Target, a 2Fe-2S ferredoxin-type domain-containing protein: MATIYVTDRDGTEHQIDGTVGQSLMEALRELDYGVEALCGGMCSCATCHVFIESEWYTGLTPPQDDELELLEETESYQVSHSRLSCQVEFAAALAGIRLTIAPEE

Starting binder, a nanobody (VHH): QVQLVESGGGLVQPGGSLRLSCAASGFLINEYWMYWVRQAPGKGPEWLSHMTRRRGFTKYTDSVKGRFTISRDNAKNTLYLQMNSLKPDDTAVYYCVAIDFRRARDEYWGQGTQVTVSS

Computed backbone of the complex, before any changes:
């Protein structure tokens, strides 16, 4: 397990533990902001949208075409920061990753 | 009125095939992300596949990848799921779901069609 730093929608930073091999969404379920892990990576969850801080964003595998199409349709989309947390596998290299929960749509 | 109606379910032997249809009315399916979701007895819903609204990109969960194919016919306003190499574990009620992420997250579900895979 390794640390994830999450800024919630109120601006409060939380330190949570992620399990290597699971998605970031699975780790974020520990926080009480309505994340449901029901989509199975199918991009059906509004609470999956996060902003990855730039230091970490450039090291991620780029979003696939379906993820990008959904992100581009959101009002809060931020190029080079926006990801769907269900599409990001938590790996040991991401220990200490920093992200912010995107606004509700 | 908005409506999604699934059809094509039934009883099939293991290794068999079925094609499910989802006819939409009251909206255009190419304005929505379209999904197939199934629910087996005593289990939560499993989101199997989607097709993006604008460019038609597809994705499949691992349990059906290579066996199931999602497609749509915009002229008939109908979504399809071709299911091949069916297994008993595929037994479930199959739902068609439409989601528009651009507006208030409109989400519509069909009533489902039963698929039973048994000898």
């Amino acid at each position: 397990m390794a640390t994830i730093y999450v800024t919630d929608r109120d601006g409060t930073e939380h330190q949570i533990d992620g399990t290597v091999g699971q998605s970031l969404m699975e780790a974020l379920r520990e926080l009480d902001y309505g994340v449901e892990a029901l989509c199975g990576g199918m991009c059906s969850c509004a609470t999956c949208h996060v902003f990855i801080e730039s230091e970490w964003y450039t090291g991620l595998t780029p979003p696939q075409d379906d993820e990008l199409e959904l992100l581009e349709e959101t009002e809060s989309y931020q190029v080079s920061h926006s990801r769907l947390s269900c599409q990001v596998e938590f790996a040991a290299a991401l220990a200490g990753i920093r992200l912010t929960i995107a606004p509700e749509e | 009125q908005v409506q999604l109606v699934e059809s094509g379910g039934g009883l099939v032997q293991p290794g068999g095939s079925l094609r499910l249809s989802c006819a939409a009315s009251g909206f255009l399916i190419n304005e929505y992300w379209m999904y197939w979701v199934r629910q087996a007895p005593g289990k939560g819903p499993e989101w199997l596949s989607h097709m993006t609204r604008r460019r038609g990109f597809t994705k499949y969960t691992d349990s059906v990848k290579g066996r199931f194919t999602i497609s749509r016919d915009n002229a008939k306003n109908t979504l399809y799921l071709q299911m091949n190499s069916l297994k008993p574990d595929d037994t479930a009620v199959y739902y068609c779901v439409a989601i528009d992420f651009r507006r208030a997250r409109d989400e519509y579900w069909g009533q489902g069609t039963q698929v039973t895979v048994s000898s």

The site had two characters. A helical stretch of the target presented the acidic Asp65, Asp66, Glu69 and Glu73 around the hydrophobic Leu70, while the neighboring loop, from Leu38 to Thr47, offered uncharged side chains and backbone groups. The starting nanobody met the helix mainly with Trp33 of CDR1 and a strongly basic CDR2, and reached the loop with Tyr35, framework Trp47, His50 and CDR3.

Numbering runs sequentially along each chain, without an antibody scheme. Each trial was built on and compared with the best design so far, called the template. All structures and outcomes were computed rather than measured, so every effect on binding is a prediction.

## Trial 1: Position 102

Mutating Arg102 to Ser in CDR3 was disfavored by the calculation. The arginine had only grazed target Glu73, yet the variant could not be placed reliably on the target. So faint a contact hardly explains this, although positive charge near an acidic surface may have mattered.

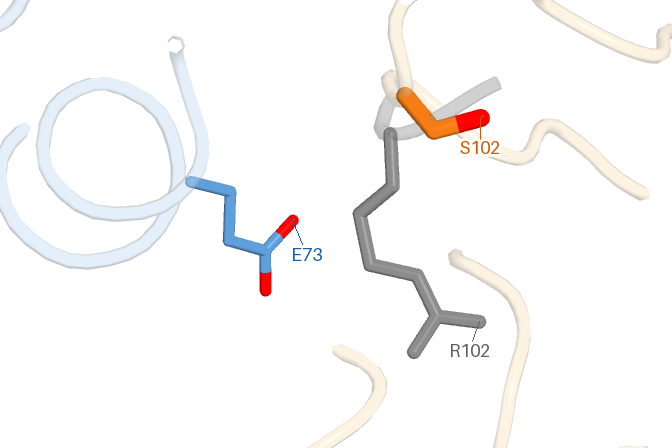
Arg102 to Ser beside target Glu73, with the old side chain in gray, the new one in orange and the target in blue. These views use one predicted model apiece and draw its polar contacts as dashes; the text follows the consensus of the predictions, so the two can differ.

## Trial 2: Positions 54, 101 and 102

Arg54 to Val, Phe101 to Tyr and Arg102 to Ser were disfavored as a set. In the template, Arg54 of CDR2 formed a salt bridge with target Glu72 and a backbone hydrogen bond to Glu69, while Phe101 of CDR3 rested against target Ser44 and Leu70. No dependable binding pose emerged, as with Ser102 alone.

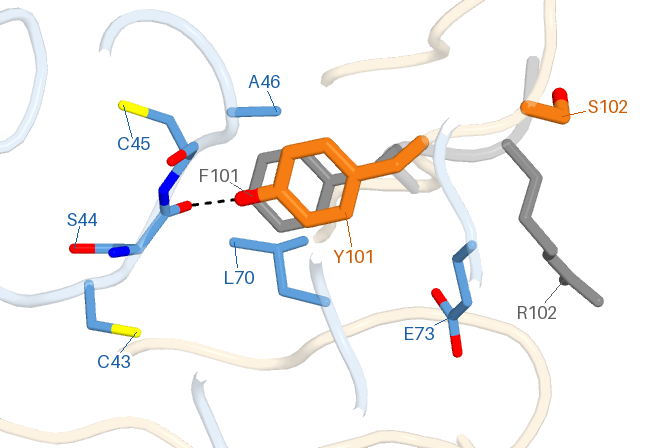
Phe101 to Tyr and Arg102 to Ser, with target Ser44, Leu70 and Glu73.

## Trial 3: Position 101

On its own, Phe101 to Tyr was also disfavored, and the nanobody's placement was again uncertain. Tyrosine adds only a hydroxyl to the ring, so the space between target Ser44 and Leu70 probably accommodated the extra length or polarity poorly.

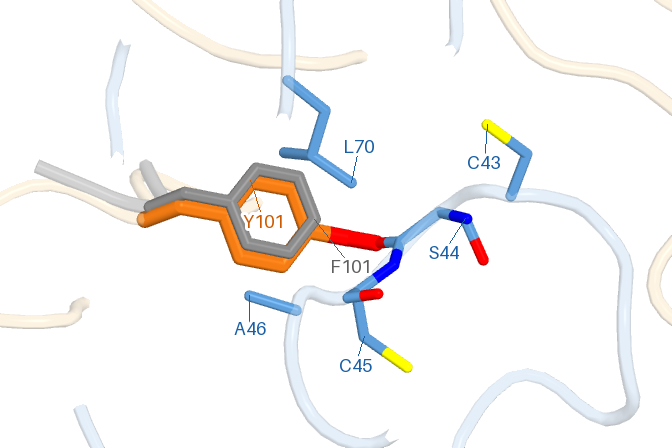
Phe101 to Tyr, with target Cys43 through Ala46 and Leu70.

## Trial 4: Position 105

Arg105 to Glu in CDR3 was neither favored nor disfavored, and the template was kept. The arginine's hydrogen bond to the backbone of target Ser44 disappeared and the glutamate found no lasting partner, while binder Tyr35 gained packing against target Cys43. The lost bond appeared dispensable or easily offset.

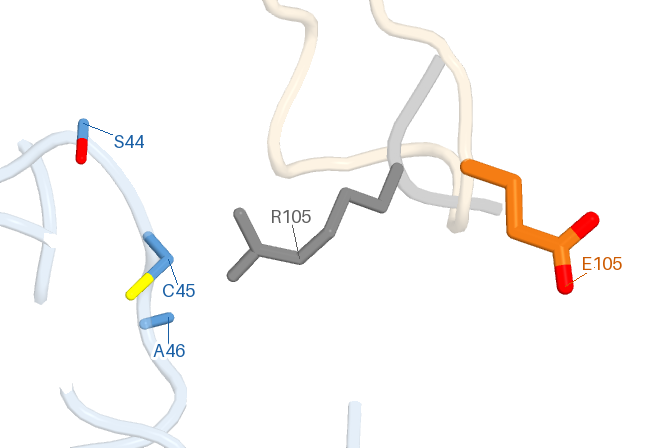
Arg105 to Glu near target Ser44, Cys45 and Ala46.

## Trial 5: Positions 54, 55 and 101

Arg54 to Tyr, Arg55 to Gly and Phe101 to Tyr gave a variant that the calculation disfavored. It had no trustworthy pose. CDR2 had lost positive charge near target Glu69 and Glu72, but Tyr101 had already been a setback alone, so the cost of removing the arginines remained unclear.

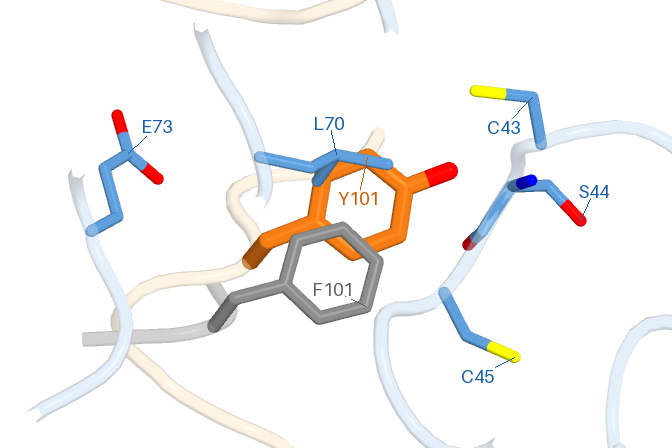
Phe101 to Tyr among target Cys43, Ser44, Cys45, Leu70 and Glu73.

## Trial 6: Position 55

Arg55 to Tyr in CDR2 was favored by the calculation. Where the arginine had merely brushed target Glu69 and Glu72, the tyrosine packed against Glu69. An aromatic ring can lie along the carbon portion of a glutamate, which may have been worth more than a loosely placed charge. Tyr55 entered the template.

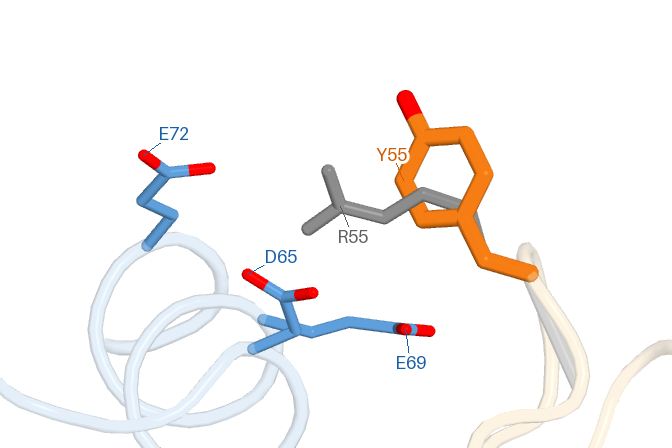
Arg55 to Tyr beside target Asp65, Glu69 and Glu72.

## Trial 7: Positions 35 and 54

Pairing Tyr35 to Asn with Arg54 to Gly was strongly disfavored. Tyr35 of CDR1 had lain against target Met42 and Ser44 and hydrogen-bonded to the backbone of Cys43. Asparagine may have been too short to do this, and glycine may have loosened the backbone that bonded to target Glu69. The modeled complex was too uncertain to check either idea.

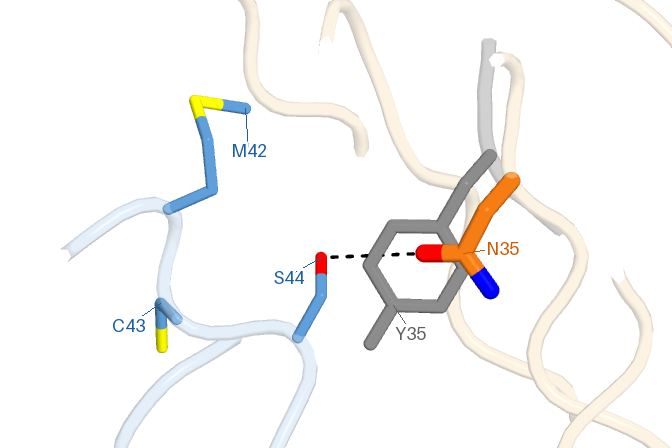
Tyr35 to Asn, with target Met42, Cys43 and Ser44.

## Trial 8: Positions 53, 54 and 57

This trial combined Arg53 to Gly, Arg54 to Tyr and Phe57 to Leu, all in CDR2, and the calculation strongly disfavored it. Arg53 had formed a salt bridge with target Glu73, and Phe57 had covered target Asp65 and Asp66. Removing both the charge and the flat ring plausibly undermined the fit along the helix, though no reliable pose was available to show it.

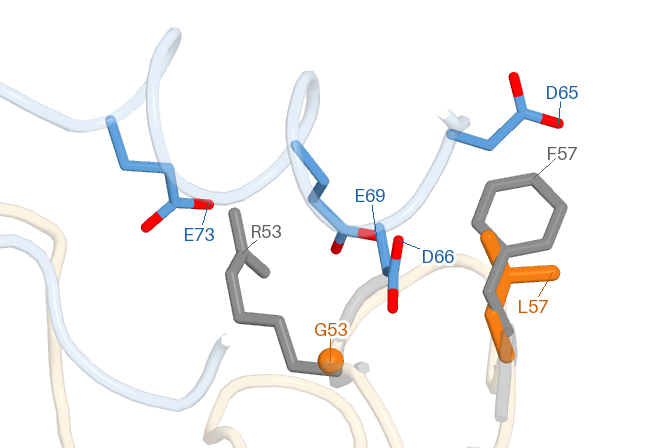
Phe57 to Leu and Arg53 to Gly, with target Asp65, Asp66, Glu69 and Glu73.

## Trial 9: Positions 54, 57 and 102

Arg54 to Gln, Phe57 to Trp and Arg102 to Gln were together heavily disfavored, leaving the binding orientation unresolved. The glutamines removed positive charge near target Glu69 and Glu73, and tryptophan demanded more room beside target Asp65 and Asp66. Either effect could have contributed.

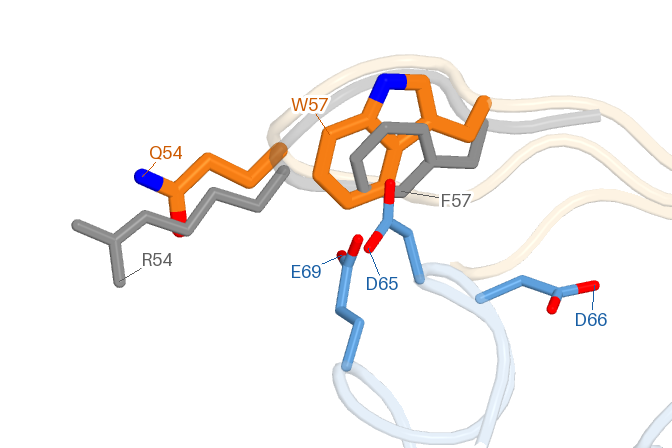
Phe57 to Trp and Arg54 to Gln, overlaid on the template's pose, with target Asp65, Asp66 and Glu69.

## Trial 10: Positions 54, 101 and 102

With Arg54 to His, Phe101 to Ile and Arg102 to Lys, the design was disfavored. His54 preserved the backbone hydrogen bond to target Glu69. Ile101 still reached target Leu70 but no longer Ser44, and Lys102 only skimmed target Glu73 and Glu105.

Elsewhere, binder Tyr35 lost its hydrogen bond to target Cys43, and binder Trp47 and His50 lost packing against target Ser44 and Cys43, respectively. This suggested a poorer fit to the target loop as a whole.

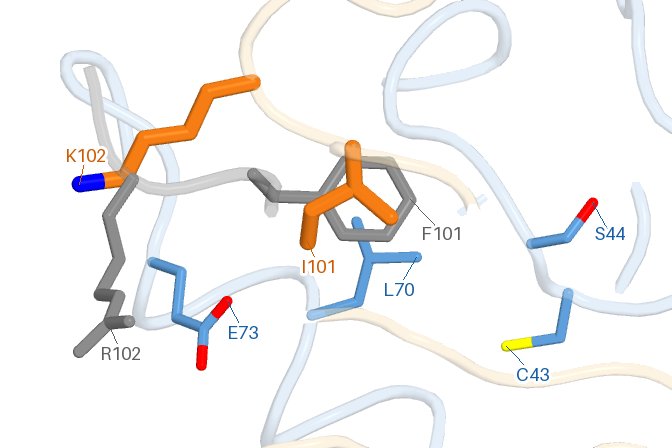
Phe101 to Ile and Arg102 to Lys, with target Cys43, Ser44, Leu70 and Glu73.

## Trial 11: Positions 35, 59 and 101

Tyr35 to Gln, Lys59 to Arg and Phe101 to Val were favored as a set, and all were carried forward. Arg59 in CDR2 kept the lysine's salt bridge with target Asp66 and hydrogen bond to Gln87, added a bond to Gln64, and packed against Cys43 instead of Met42. Gln35 traded the tyrosine's contacts for a hydrogen bond to target Ser44, while Val101 retained only the packing against target Leu70.

Binder Trp47 and His50 gave up some loop contacts, but Trp33 reached target Ser44 and Arg105 paired with target Glu36. The interface seemed to have resettled around the smaller side chains, and no one mutation could be credited.

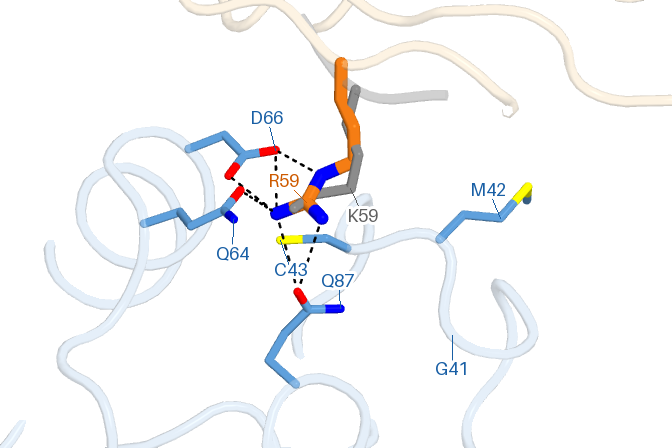
Lys59 to Arg, with target Met42, Cys43, Gln64, Asp66 and Gln87.

## Trial 12: Positions 33 and 102

Trp33 to Thr came with Arg102 to Tyr, and the calculation disfavored the pair. The tryptophan had spanned target Ser44, Asp66 and Leu70, whereas threonine reached only Ser44, packing there and bonding to its backbone. Tyr102 lay against target Glu73 as the arginine had. Lost coverage of the helix was a likely cost, and a new bond from binder His50 to target Ser44 did not rescue the variant.

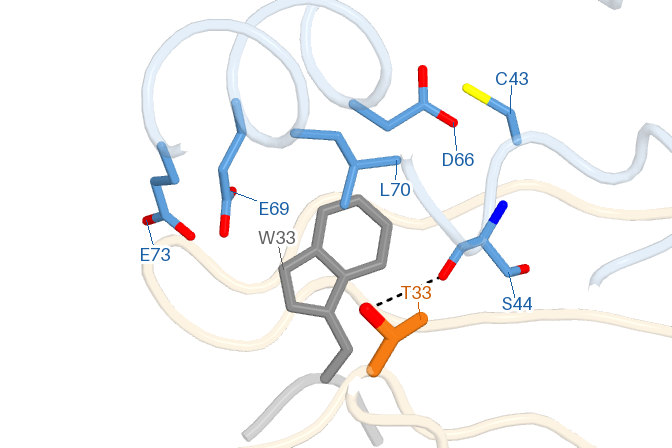
Trp33 to Thr, with target Ser44, Asp66, Glu69, Leu70 and Glu73.

## Trial 13: Position 59

Returning Arg59 to Lys was strongly disfavored. Lysine maintained the polar links to target Gln64, Asp66 and Gln87 and lost only the packing against Cys43, a small difference for so large an effect. Arginine's flat guanidinium group may have filled this junction of loop and helix better. Since earlier templates had carried lysine, the preference might depend on Gln35 and Val101.

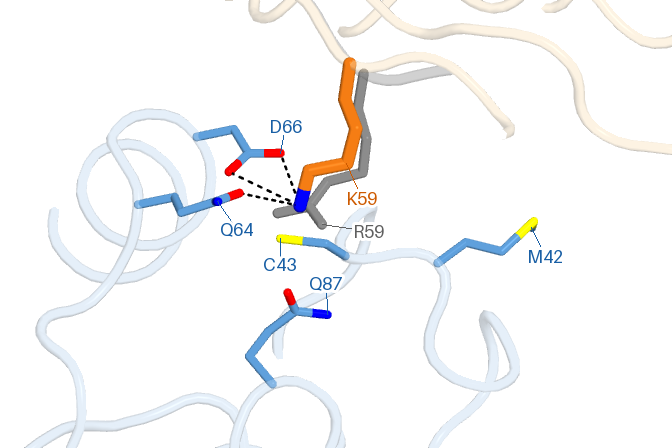
Arg59 to Lys among target Met42, Cys43, Gln64, Asp66 and Gln87.

## Trial 14: Positions 52, 53 and 102

Thr52 to His, Arg53 to Asn and Arg102 to Ser produced a sharply disfavored variant with no convincing pose. Thr52 of CDR2 had sat against target Asp66 and Glu69, hydrogen-bonding to the latter, and histidine may have been too bulky there. Both arginines had contacted target Glu73, so lost charge was another candidate.

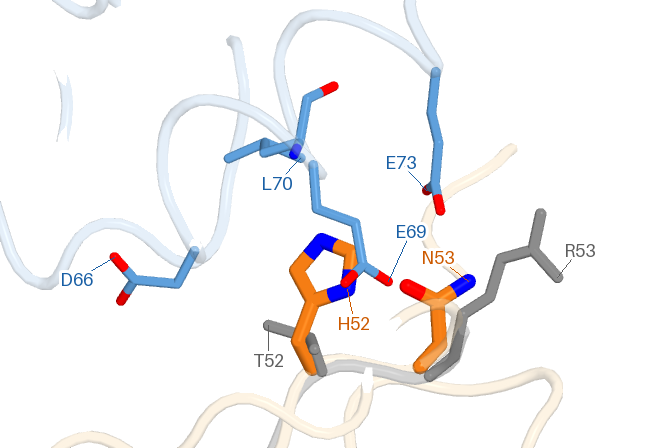
Thr52 to His and Arg53 to Asn, overlaid on the template's pose, with target Asp66, Glu69, Leu70 and Glu73.

## Trial 15: Positions 54 and 59

Arg54 to Ser together with Arg59 to Leu was strongly disfavored by the calculation, which could not settle on a complex. Leucine's side chain cannot reproduce the salt bridge with target Asp66 or the hydrogen bonds to target Gln64 and Gln87. That fitted the sensitivity seen in trial 13, although Ser54 may have shared the blame.

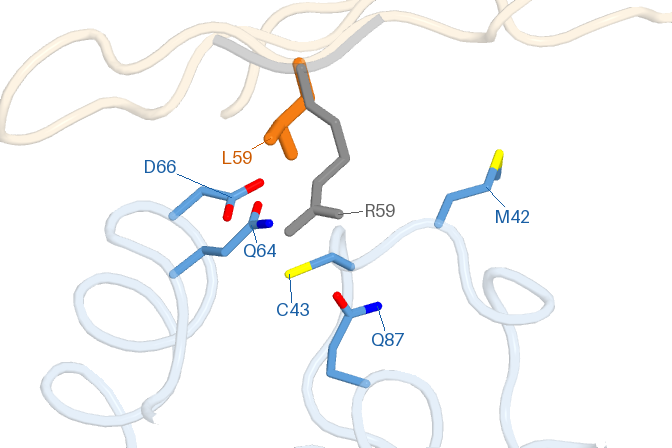
Arg59 to Leu, overlaid on the template's pose, with target Cys43, Gln64, Asp66 and Gln87.

## Trial 16: Positions 53 and 99

Arg53 to Lys and Ile99 to Arg were jointly favored and joined the template. Lys53 kept the backbone hydrogen bond to target Glu69 and the packing and salt bridge with Glu73. In CDR3, the longer Arg99 settled against target Ser44, which isoleucine had scarcely reached.

New hydrogen bonds also linked binder Trp33 to target Glu73 and binder His50 to target Ser44, and binder Arg102 met target Glu75. The benefit may have come from these scattered adjustments.

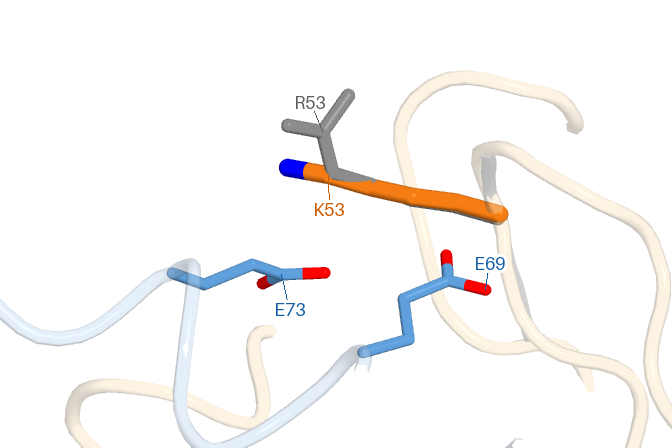
Arg53 to Lys beside target Glu69 and Glu73.

## Trial 17: Positions 53, 56 and 105

The combination of Lys53 to Arg, Gly56 to Ile and Arg105 to Met was disfavored. Arg53 held the salt bridge with target Glu73 but not the packing. Ile56 made no persistent contact where glycine had grazed target Glu69, and Met105 gave up the salt bridge with target Glu36 without a replacement.

Binder Arg54 gained helix contacts and Trp33 switched its hydrogen bond from target Glu73 to Glu69, while binder His50 lost contacts with target Cys43 and Ser44. A branched residue in place of glycine may have shifted CDR2, but this was not tested alone.

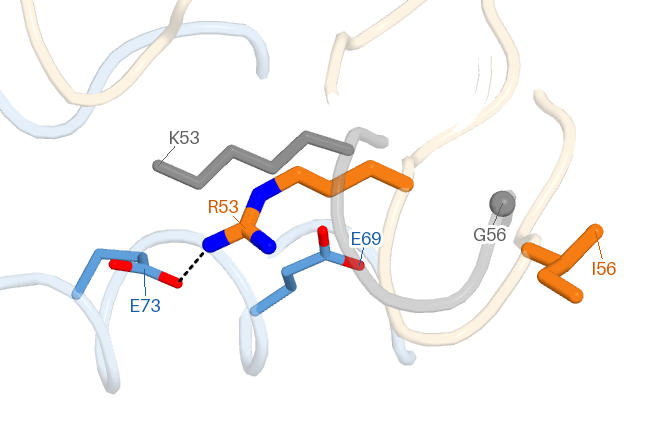
Lys53 to Arg and Gly56 to Ile, with target Glu69 and Glu73.

## Trial 18: Positions 104, 105 and 107

Ala104 to Pro, Arg105 to Met and Glu107 to Ala, all in CDR3, were favored by the calculation and retained. Alanine at 104 had touched only target Leu38, whereas proline also reached Cys45 and Thr47. Met105 exchanged the salt bridge with target Glu36 for packing against Leu38, and binder Val101 gained target Cys45. Position 107 had no stable contact before or after.

Nonpolar side chains appeared to suit this uncharged loop. Met105 had found no partner in trial 17, so its contact here may have relied on proline shaping CDR3.

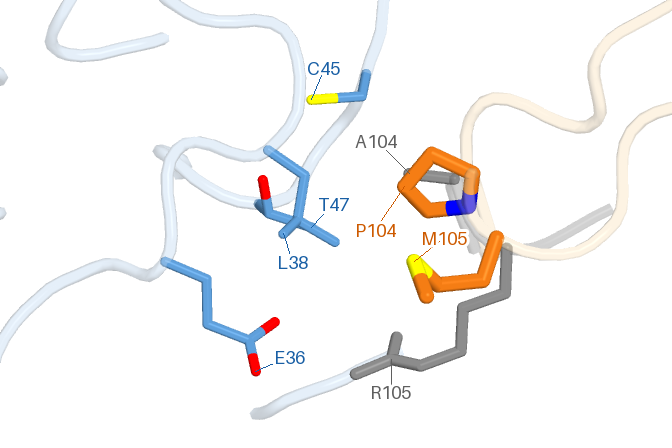
Ala104 to Pro and Arg105 to Met, with target Glu36, Leu38, Cys45 and Thr47.

## Trial 19: Positions 33, 55 and 57

Trp33 to Asn, Tyr55 to Glu and Phe57 to His were disfavored in combination. Asn33 kept the packing against target Leu70 and the hydrogen bond to Glu73, but no longer covered Ser44, Asp66 or Glu69. Glu55 and His57 preserved their predecessors' contacts, although Glu55 put a negative charge beside target Glu69.

Binder Gln35 and Trp47 gained loop contacts, while Val101 lost those with target Ser44, Cys45 and Ala46. Reduced coverage and charge repulsion were both plausible causes.

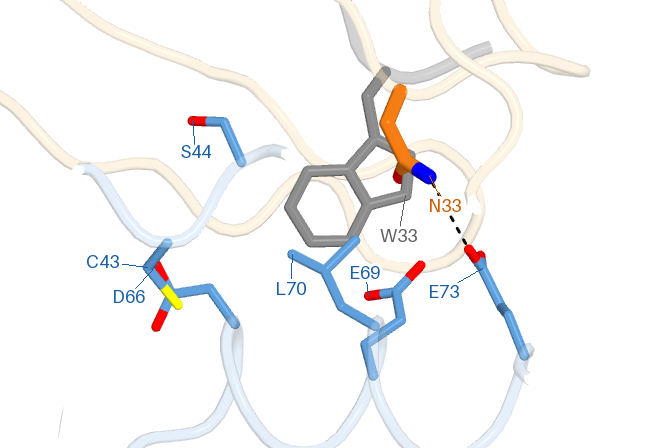
Trp33 to Asn, with target Ser44, Asp66, Glu69, Leu70 and Glu73.

## The resulting design

The best design was that of trial 18: QVQLVESGGGLVQPGGSLRLSCAASGFLINEYWMQWVRQAPGKGPEWLSHMTKRYGFTRYTDSVKGRFTISRDNAKNTLYLQMNSLKPDDTAVYYCVARDVRRPMDAYWGQGTQVTVSS

It carried Tyr35 to Gln, Arg53 to Lys, Arg55 to Tyr, Lys59 to Arg, Ile99 to Arg, Phe101 to Val, Ala104 to Pro, Arg105 to Met and Glu107 to Ala. The calculation strongly favored it over the start and modeled its interface with confidence.

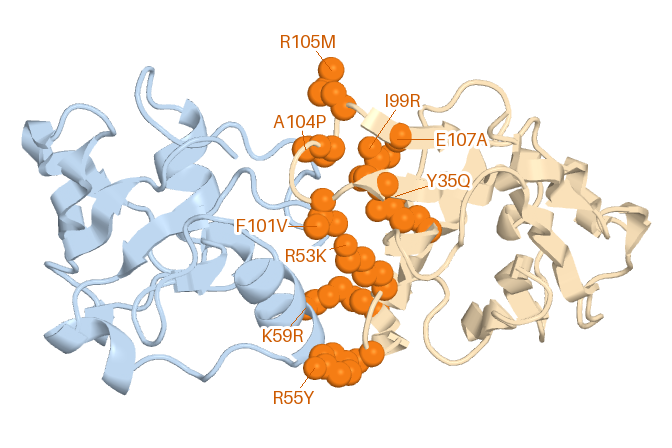
The whole final complex, with the target in pale blue, the binder in pale orange and side chains that differ from the start as orange spheres.

## What the predictions favored

Against the acidic helix, the predictions favored aromatic packing mixed with well-placed positive charge. Binder Trp33 spanned helix and loop, Tyr55 and Phe57 lay against the acidic residues, and Thr52 and His50 hydrogen-bonded to target Glu69 and Asp66, respectively. Lys53 paired with target Glu73, and Arg102 with target Glu75 and Glu105. The strongest individually tested preference was for arginine over lysine at binder position 59, beside target Cys43, Asp66 and Gln87.

Against the target loop, they favored nonpolar CDR3 residues: a compact Val101 with a backbone hydrogen bond to target Ala46, and Pro104 and Met105 around target Leu38. Each of these arrived with other mutations.

Single mutations argued against Tyr101, Ser102 and a return to Lys59. With less certainty, combined mutations argued against shrinking Trp33, enlarging Thr52 or Gly56, replacing Phe57, or removing positive charge from binder positions 53, 54 and 59.